# Fitting a nanobody to 7,8-dihydroneopterin aldolase

The starting design is a nanobody whose three CDR loops rest along a helix of its target, 7,8-dihydroneopterin aldolase from Bacteroidales. All complexes here are modelled, so the binding outcomes are predictions rather than measurements.

Target sequence: MKSFIHIDDIRLHACHGVLPQEQLTGNDYIINVRVGYDISRAMYTDDVADTLNYAEVYNIIKEEMNVPSKLIEHVAGRITDHLMASYADITSITLRITKLNPPMGADCNGAGVEITVTRGDA

Starting binder: QLQLVESGGGLVQAGGSMRLSCAASGFSNYLWRGWHRQAPGKQRELVAKIALVTIDYDDSVKGRFTISRDNTKNTVYLQMNSLKVEDTAVYYCAALIYRGTKSYVYWGQGTQVTVSS

In silico complex, binder last:
């Protein structure tokens, strides 16, 4: 059985980017995360200790988003590193970070990155 | 218990190269492993760190130093090229790990790197 735990459309304000306005005033972001984790034990036990706490996953994402980077690619890497180190039983992470109304002169709702990392990738 | 053992230091001429190694034993799920250095009379400072996805360098070493890993040997390497006298320091291997919800930084004993003009 494959199983995943996910948090959809996390809304955060953060100051990532290379432009001064991005660093000073920031942008709004939407984050989606999908975490590979075996939930089969929790399906039998109904015990919160047997599953991944998505409130803790959210707090890690929020913490890393509050530390500015020049590139959201780097932020995505930091979030992934932190989650993988905190929970040895995570098998994979799919993370999508979208900067809303990006200062790029394009008529678009957002621009961003999406990564998938599997434990054991080198 | 987690142990970090540095090797590869010594004396080198300016412009030369050197590779440091840090072998780890006892635990393998790290947030990051890396290198700090402490020059005489100065604070210990980050040189480079490597995580699962990210790599970070101090600005003073970018383009000259390269951090890498060999997971089969549980070892991290620092390749130092174009060495300058200012790179003279004791280099410490470090690792950050989680035990439960708490994080811990572990340090090696340090290895002396001396760059002569």
């Amino acid at each position: 059985m494959k199983s995943f735990i996910h948090i959809d459309d996390i809304r955060l304000h953060a100051c990532h980017g290379v432009l001064p306005q991005e660093q000073l005033t920031g942008n709004d972001y939407i984050i989606n995360v999908r975490v590979g984790y075996d939930i089969s034990r929790a399906m039998y036990t109904d015990d919160v200790a047997d599953t991944l706490n998505y409130a803790e996953v959210y707090n890690i994402i929020k913490e890393e988003m509050n530390v500015p980077s020049k590139l959201i690619e780097h932020v995505a890497g930091r979030i992934t590193d932190h989650l993988m180190a905190s929970y040895a039983d995570i098998t994979s992470i799919t993370l999508r970070i979208t900067k809303l109304n990006p200062p790029m002169g394009a008529d678009c709702n957002g621009a961003g990155v999406e990564i998938t990392v599997t434990r054991g990738d080198a | 218990q987690l142990q970090l053992v540095e090797s590869g230091g010594g004396l080198v001429q300016a412009g030369g190269s050197m590779r440091l190694s840090c072998a780890a034993s006892g635990f393998s799920n790290y947030l990051w492993r890396g290198w700090h250095r402490q020059a005489p009379g100065k604070q210990r400072e980050l040189v480079a760190k490597i995580a699962l996805v990210t790599i970070d360098y101090d600005d003073s070493v970018k383009g000259r130093f390269t951090i890498s890993r060999d997971n089969t040997k549980n070892t991290v390497y620092l390749q130092m090229n174009s060495l300058k006298v200012e790179d003279t320091a004791v280099y410490y291997c470090a690792a950050l790990i989680y035990r439960g919800t708490k994080s811990y930084v572990y340090w090696g004993q340090g290895t002396q790197v001396t760059v002569s003009s």

Numbering is sequential along each chain. In CDR2, the backbones of L52, V53 and T54 hydrogen-bond to target D81, while D56 bonds to target H74. Binder N29 and L31 in CDR1 and Y98 in CDR3 gather around target A85.

## N29→S/L52→G

Problem: Should I worry that N29→S/L52→G might wreck binding?

Solution: Yes, predicted binding is far worse. In the parent, the best design so far, N29 hydrogen-bonds to the backbone of target A85 and L52 lies against target M84. Shorter residues may lose both contacts, but the mutant has no reliable pose to check.

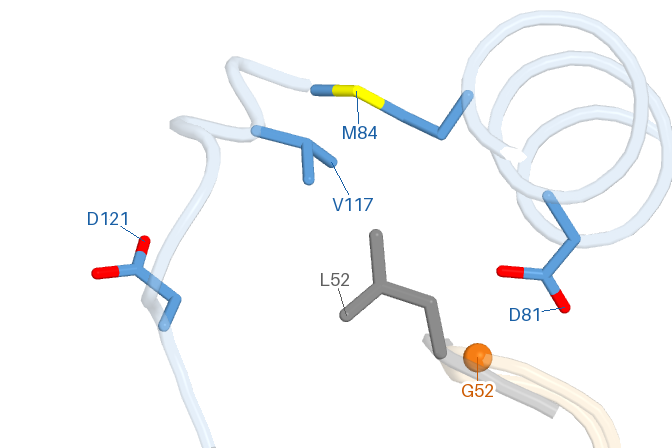
L52→G near target D81, M84, V117 and D121, with the old side chain gray, the new orange and target residues blue. Here and below, any dashes link polar atoms that lie close in one sampled model; the text goes by what most predictions agree on, which may be fewer bonds.

## A51→N/T54→Y

Problem: Would A51→N/T54→Y be preferred over the parent?

Solution: No, the parent is predicted to bind far better. Its A51 touches target D81, while T54 bonds to that aspartate and nestles against target H74, G77 and R78. The mutant cannot be placed confidently; larger side chains may crowd this patch.

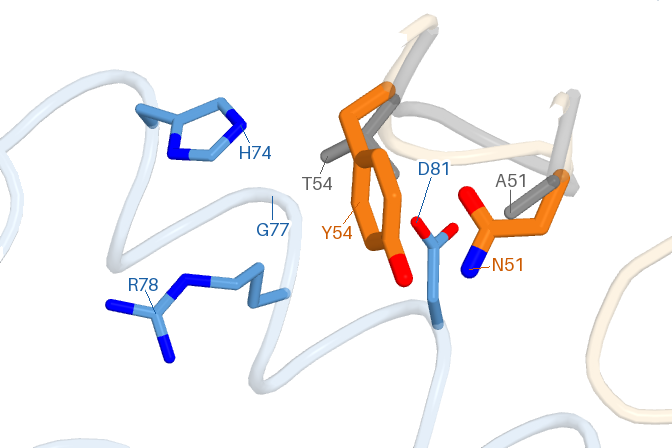
A51→N/T54→Y laid onto the parent's pose, beside target H74, G77, R78 and D81.

## L52→R/Y98→P

Problem: I'm considering ordering L52→R/Y98→P. Does it bind better or worse?

Solution: Far worse, by prediction. Arginine puts a charge where leucine meets target M84, and proline removes Y98's hydrogen bond to target H82 while constraining CDR3. No dependable pose emerges, and either mutation could be responsible.

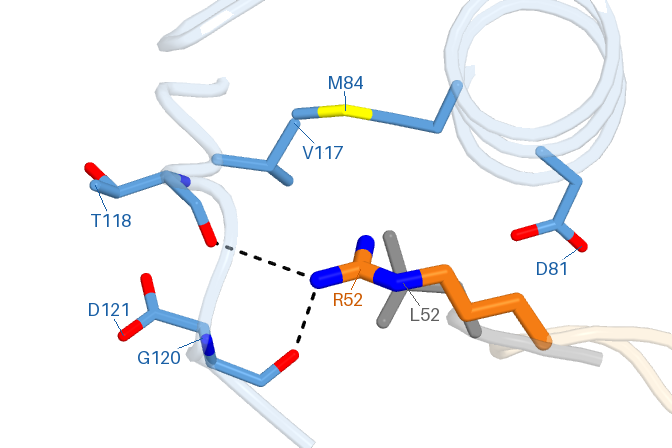
L52→R among target D81, M84, V117 and D121.

## A51→G/Y98→A

Problem: Is there a risk that A51→G/Y98→A spoils binding?

Solution: No, it is expected to enhance it, and this mutant becomes the parent. G51 only grazes target D81, and A98 gives up most of tyrosine's contact with target H82, A85 and S86. However, binder G100 gains backbone hydrogen bonds to target H82 and S86, and T54 settles against target D81. Smaller residues may let the loops seat better, though neither mutation is tested alone.

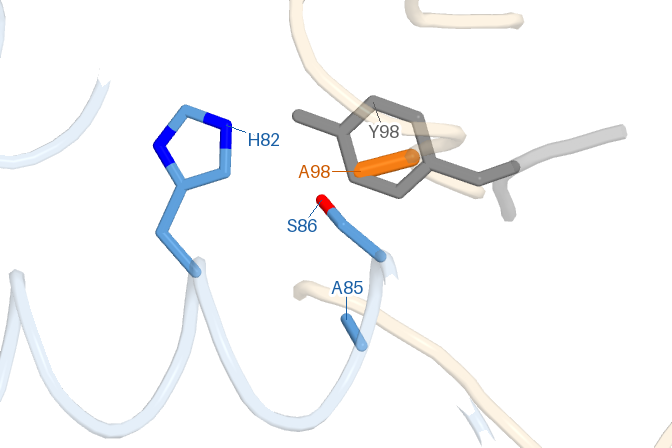
Y98→A opposite target H82, A85 and S86.

## T54→R

Problem: Would T54→R engage the target better than the parent does?

Solution: No, predictions strongly favor the parent, and the mutant finds no convincing pose. Threonine fits against target G77 and R78 and hydrogen-bonds to target D81. Arginine could in principle pair with that aspartate, but is probably too long for the space.

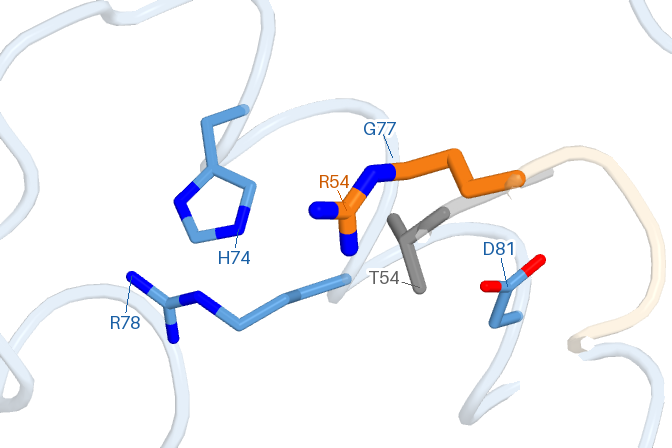
T54→R beside target H74, G77, R78 and D81.

## R33→M

Problem: If I order R33→M, do I get better or worse binding?

Solution: Neither; predicted binding is about the same, so the parent stays. Neither side chain keeps steady contact with the target. Binder L52 loses its contact with target A122, at no evident cost.

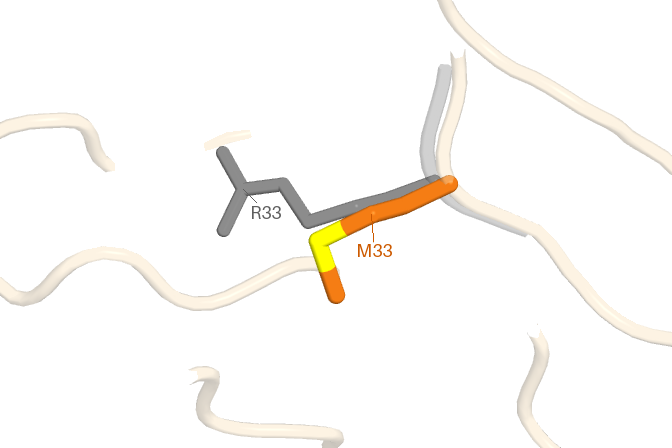
R33→M, with no target residue close enough to draw.

## L31→N/T54→R

Problem: I'm worried L31→N/T54→R might wreck binding. Should I be?

Solution: Yes, computed binding falls sharply, leaving no trustworthy pose. The parent's L31 covers target D81, H82 and A85, and its T54 bonds to target D81. Since T54→R alone does similar damage, this says little about asparagine.

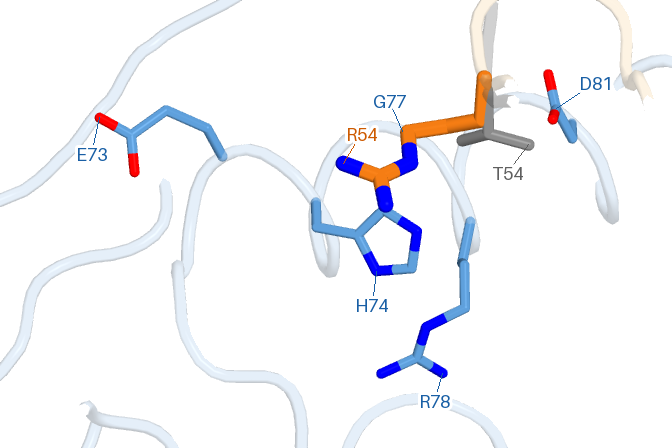
T54→R overlaid on the parent's pose, near target E73, H74, G77, R78 and D81.

## T54→K/G100→N

Problem: Is T54→K/G100→N preferable to the parent?

Solution: No, the parent's modelled binding is far better. Lysine puts another long, positive side chain near target R78, and asparagine may disturb G100's backbone bonds to target H82 and S86. Without a credible pose, both remain inferences.

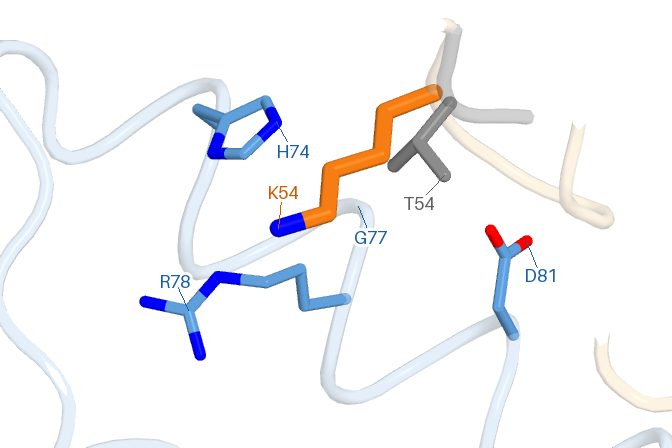
T54→K laid onto the parent's pose, with target H74, G77, R78 and D81.

## G51→H/R99→H

Problem: Before I order G51→H/R99→H, does it bind better or worse?

Solution: Predicted binding drops steeply. Binder G51 only brushes target D81, as R99 does target A85 and S86, so little direct contact is at stake. A ring at position 51 might displace CDR2, but the mutant's placement is too uncertain to tell.

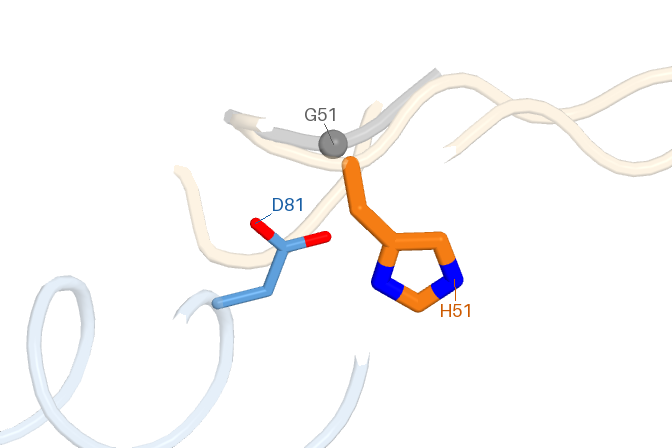
G51→H overlaid on the parent's pose, next to target D81.

## S103→K

Problem: Should I fear that S103→K harms binding?

Solution: No, binding is predicted to improve, and the mutation is carried forward. Serine makes no lasting target contact, whereas lysine forms a salt bridge with target E63. Its length and positive charge appear to bring a second, acidic helix within reach.

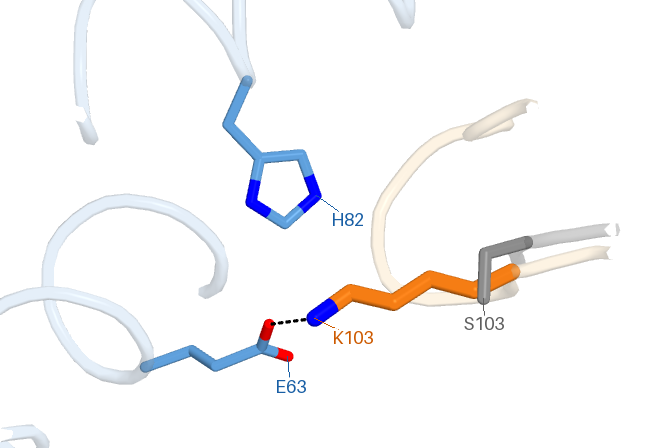
S103→K with target E63 and H82.

## T54→R alongside K103

Problem: With K103 in place, would T54→R be preferred?

Solution: No, the parent is again predicted to bind far better, and the mutant has no reliable pose. The added lysine apparently cannot offset losing threonine's fit against target G77, R78 and D81.

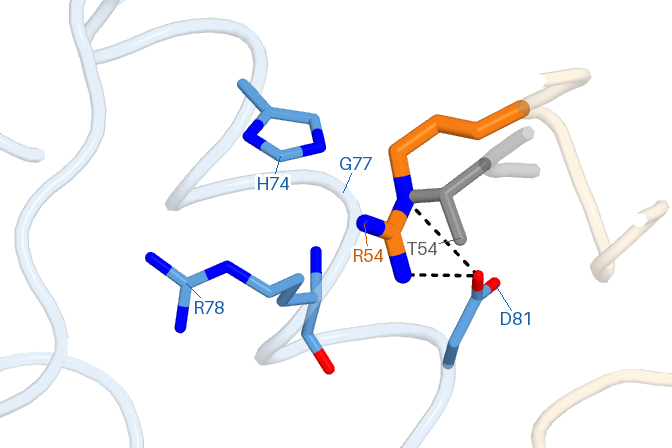
T54→R facing target H74, G77, R78 and D81.

## G100→P/T101→K

Problem: I'm weighing an order for G100→P/T101→K. Is binding better or worse?

Solution: Neither; it is computed to be about the same, and the parent stays. Proline trades glycine's backbone bonds to target H82 and S86 for packing against target Y87. K101 loses threonine's contact with target N59 and scarcely reaches target E56. Gains and losses may cancel.

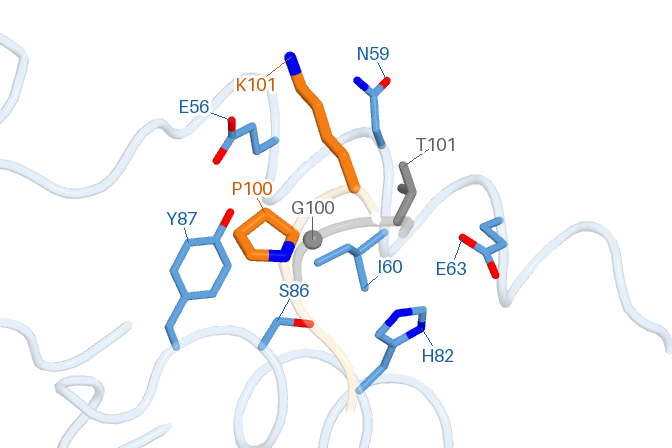
G100→P/T101→K near target E56, N59, H82, S86 and Y87.

## L52→K

Problem: Could L52→K damage binding?

Solution: Yes, binding is predicted to worsen. Lysine keeps the contacts with target D81 and M84 and adds a bond to the backbone of target D121. Elsewhere, binder N29 loses a bond to target M84's backbone, V53 and T54 lose packing against target T80 and D81 respectively, and binder K62 nears the like-charged target K70. These shifts seem to outweigh the gain.

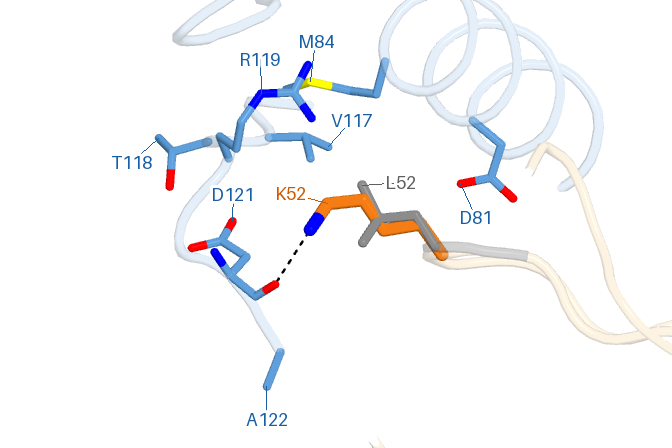
L52→K among target D81, M84, D121 and A122.

## L52→Y/T101→G

Problem: Would L52→Y/T101→G be favored over the parent?

Solution: No, the parent is expected to bind better. Tyrosine spreads onto target V117 and R119 and bonds to target G120's backbone, while glycine gives up contact with target N59. Binder T54 and G100 lose backbone bonds to target D81 and H82 respectively, and L31 leaves target D81. Extra contact at the edge may come at the center's expense.

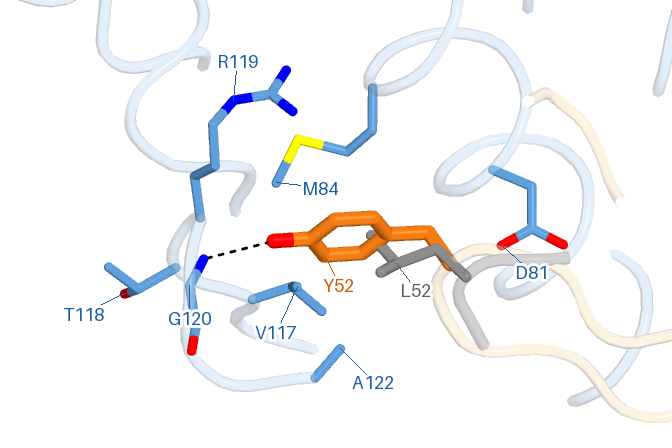
L52→Y beside target D81, M84, V117, R119 and G120.

## L52→F/V105→I

Problem: Would ordering L52→F/V105→I get me better or worse binding?

Solution: Neither; predicted binding is about level, so the parent is kept. Phenylalanine preserves the backbone bond to target D81 and packing against target M84, and reaches target V117 and R119. Binder position 105 has no steady contact either way. The added packing brings no evident benefit.

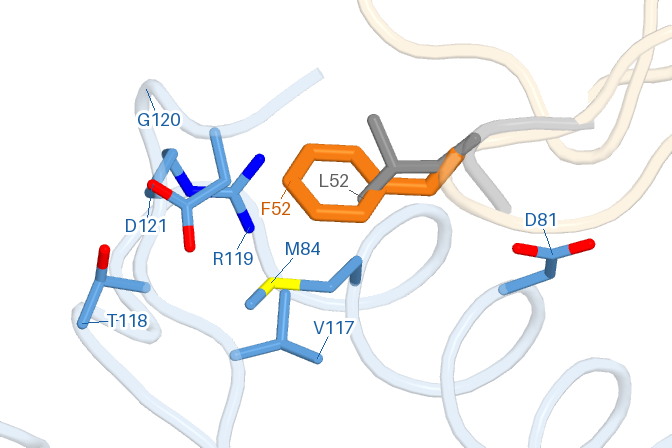
L52→F against target D81, M84, V117 and R119.

## G51→K/A98→Y

Problem: Need I worry about binding with G51→K/A98→Y?

Solution: Yes, it is predicted to be far worse, with no dependable pose. Both parent residues touch the target helix only lightly. The starting design accommodates Y98, so suspicion falls on lysine crowding CDR2 near target D81, though its effect is not isolated.

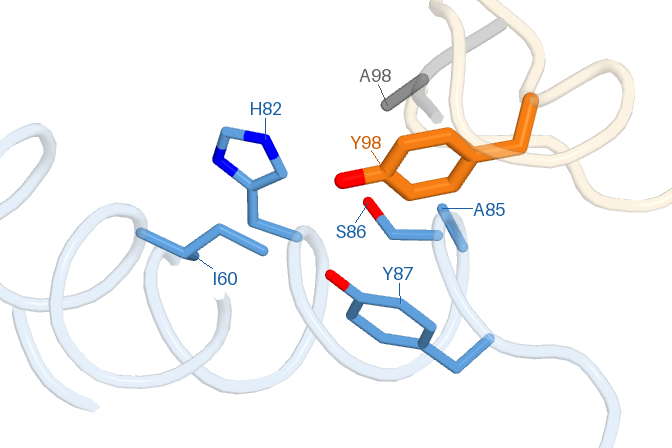
A98→Y laid onto the parent's pose, near target I60, H82, A85, S86 and Y87.

## L31→D/L96→A

Problem: Would L31→D/L96→A be preferred for engaging the target?

Solution: Yes, it is predicted to bind better, and both mutations are kept. D31 gives up leucine's contacts with target D81, H82 and A85, while binder position 96 has no steady contact before or after. Binder N29 releases target M84 and A85, but Y30 now lies against target M84 and R119 and bonds to target G120's backbone. CDR1 appears to rearrange, and either mutation could be the cause.

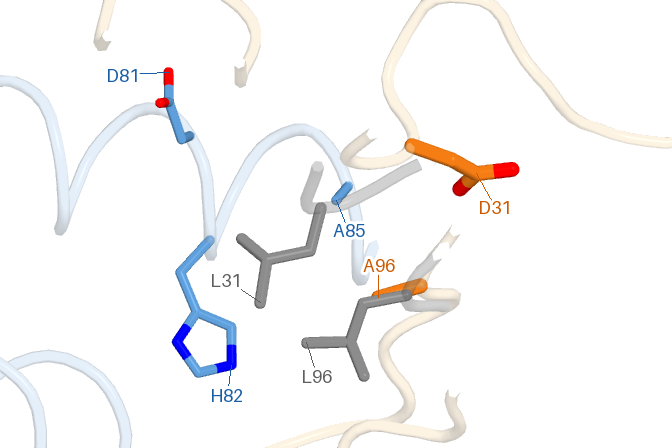
L31→D/L96→A with target D81, H82 and A85.

## What this target wants

The best design carries L31→D/A51→G/L96→A/Y98→A/S103→K. It has a confidently modelled interface and is predicted to bind far better than the start.

Final binder: QLQLVESGGGLVQAGGSMRLSCAASGFSNYDWRGWHRQAPGKQRELVAKIGLVTIDYDDSVKGRFTISRDNTKNTVYLQMNSLKVEDTAVYYCAAAIARGTKKYVYWGQGTQVTVSS

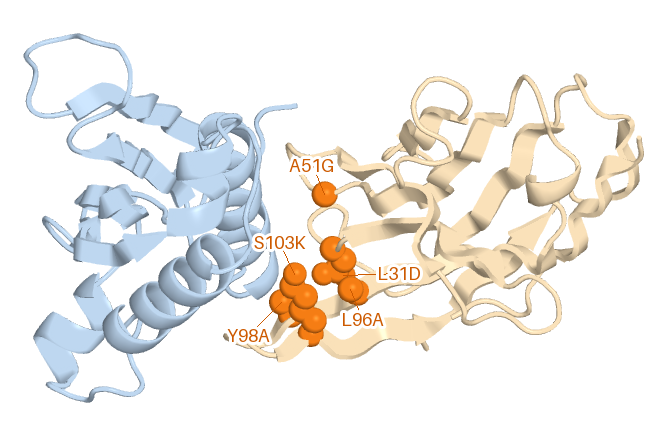
The final complex, target pale blue and binder pale orange, with side chains that differ from the start as orange spheres.

The predictions favor a CDR2 whose backbone at positions 52 to 54 grips target D81, with binder D56 bonding to target H74. Position 54 suits small, hydrogen-bonding threonine, and position 52 suits hydrophobic leucine or phenylalanine against target M84.

Around that core, they favor small residues at binder positions 51 and 98, taken together, with G100's backbone reaching target H82 and S86. Aromatic Y30 and W32 carry CDR1's contact, the latter covering target D81, H82 and A85. Lysine at 103 reaches the acidic helix, pairing with target E63 when introduced and E64 in the final model.

The predictions argue against long or bulky residues at binder position 54 and positive charge at 52. Larger residues at 51, and glycine or tyrosine at 52, also fare poorly, though only paired mutations test them. Added contacts seem to help only when the grip on target D81 stays intact.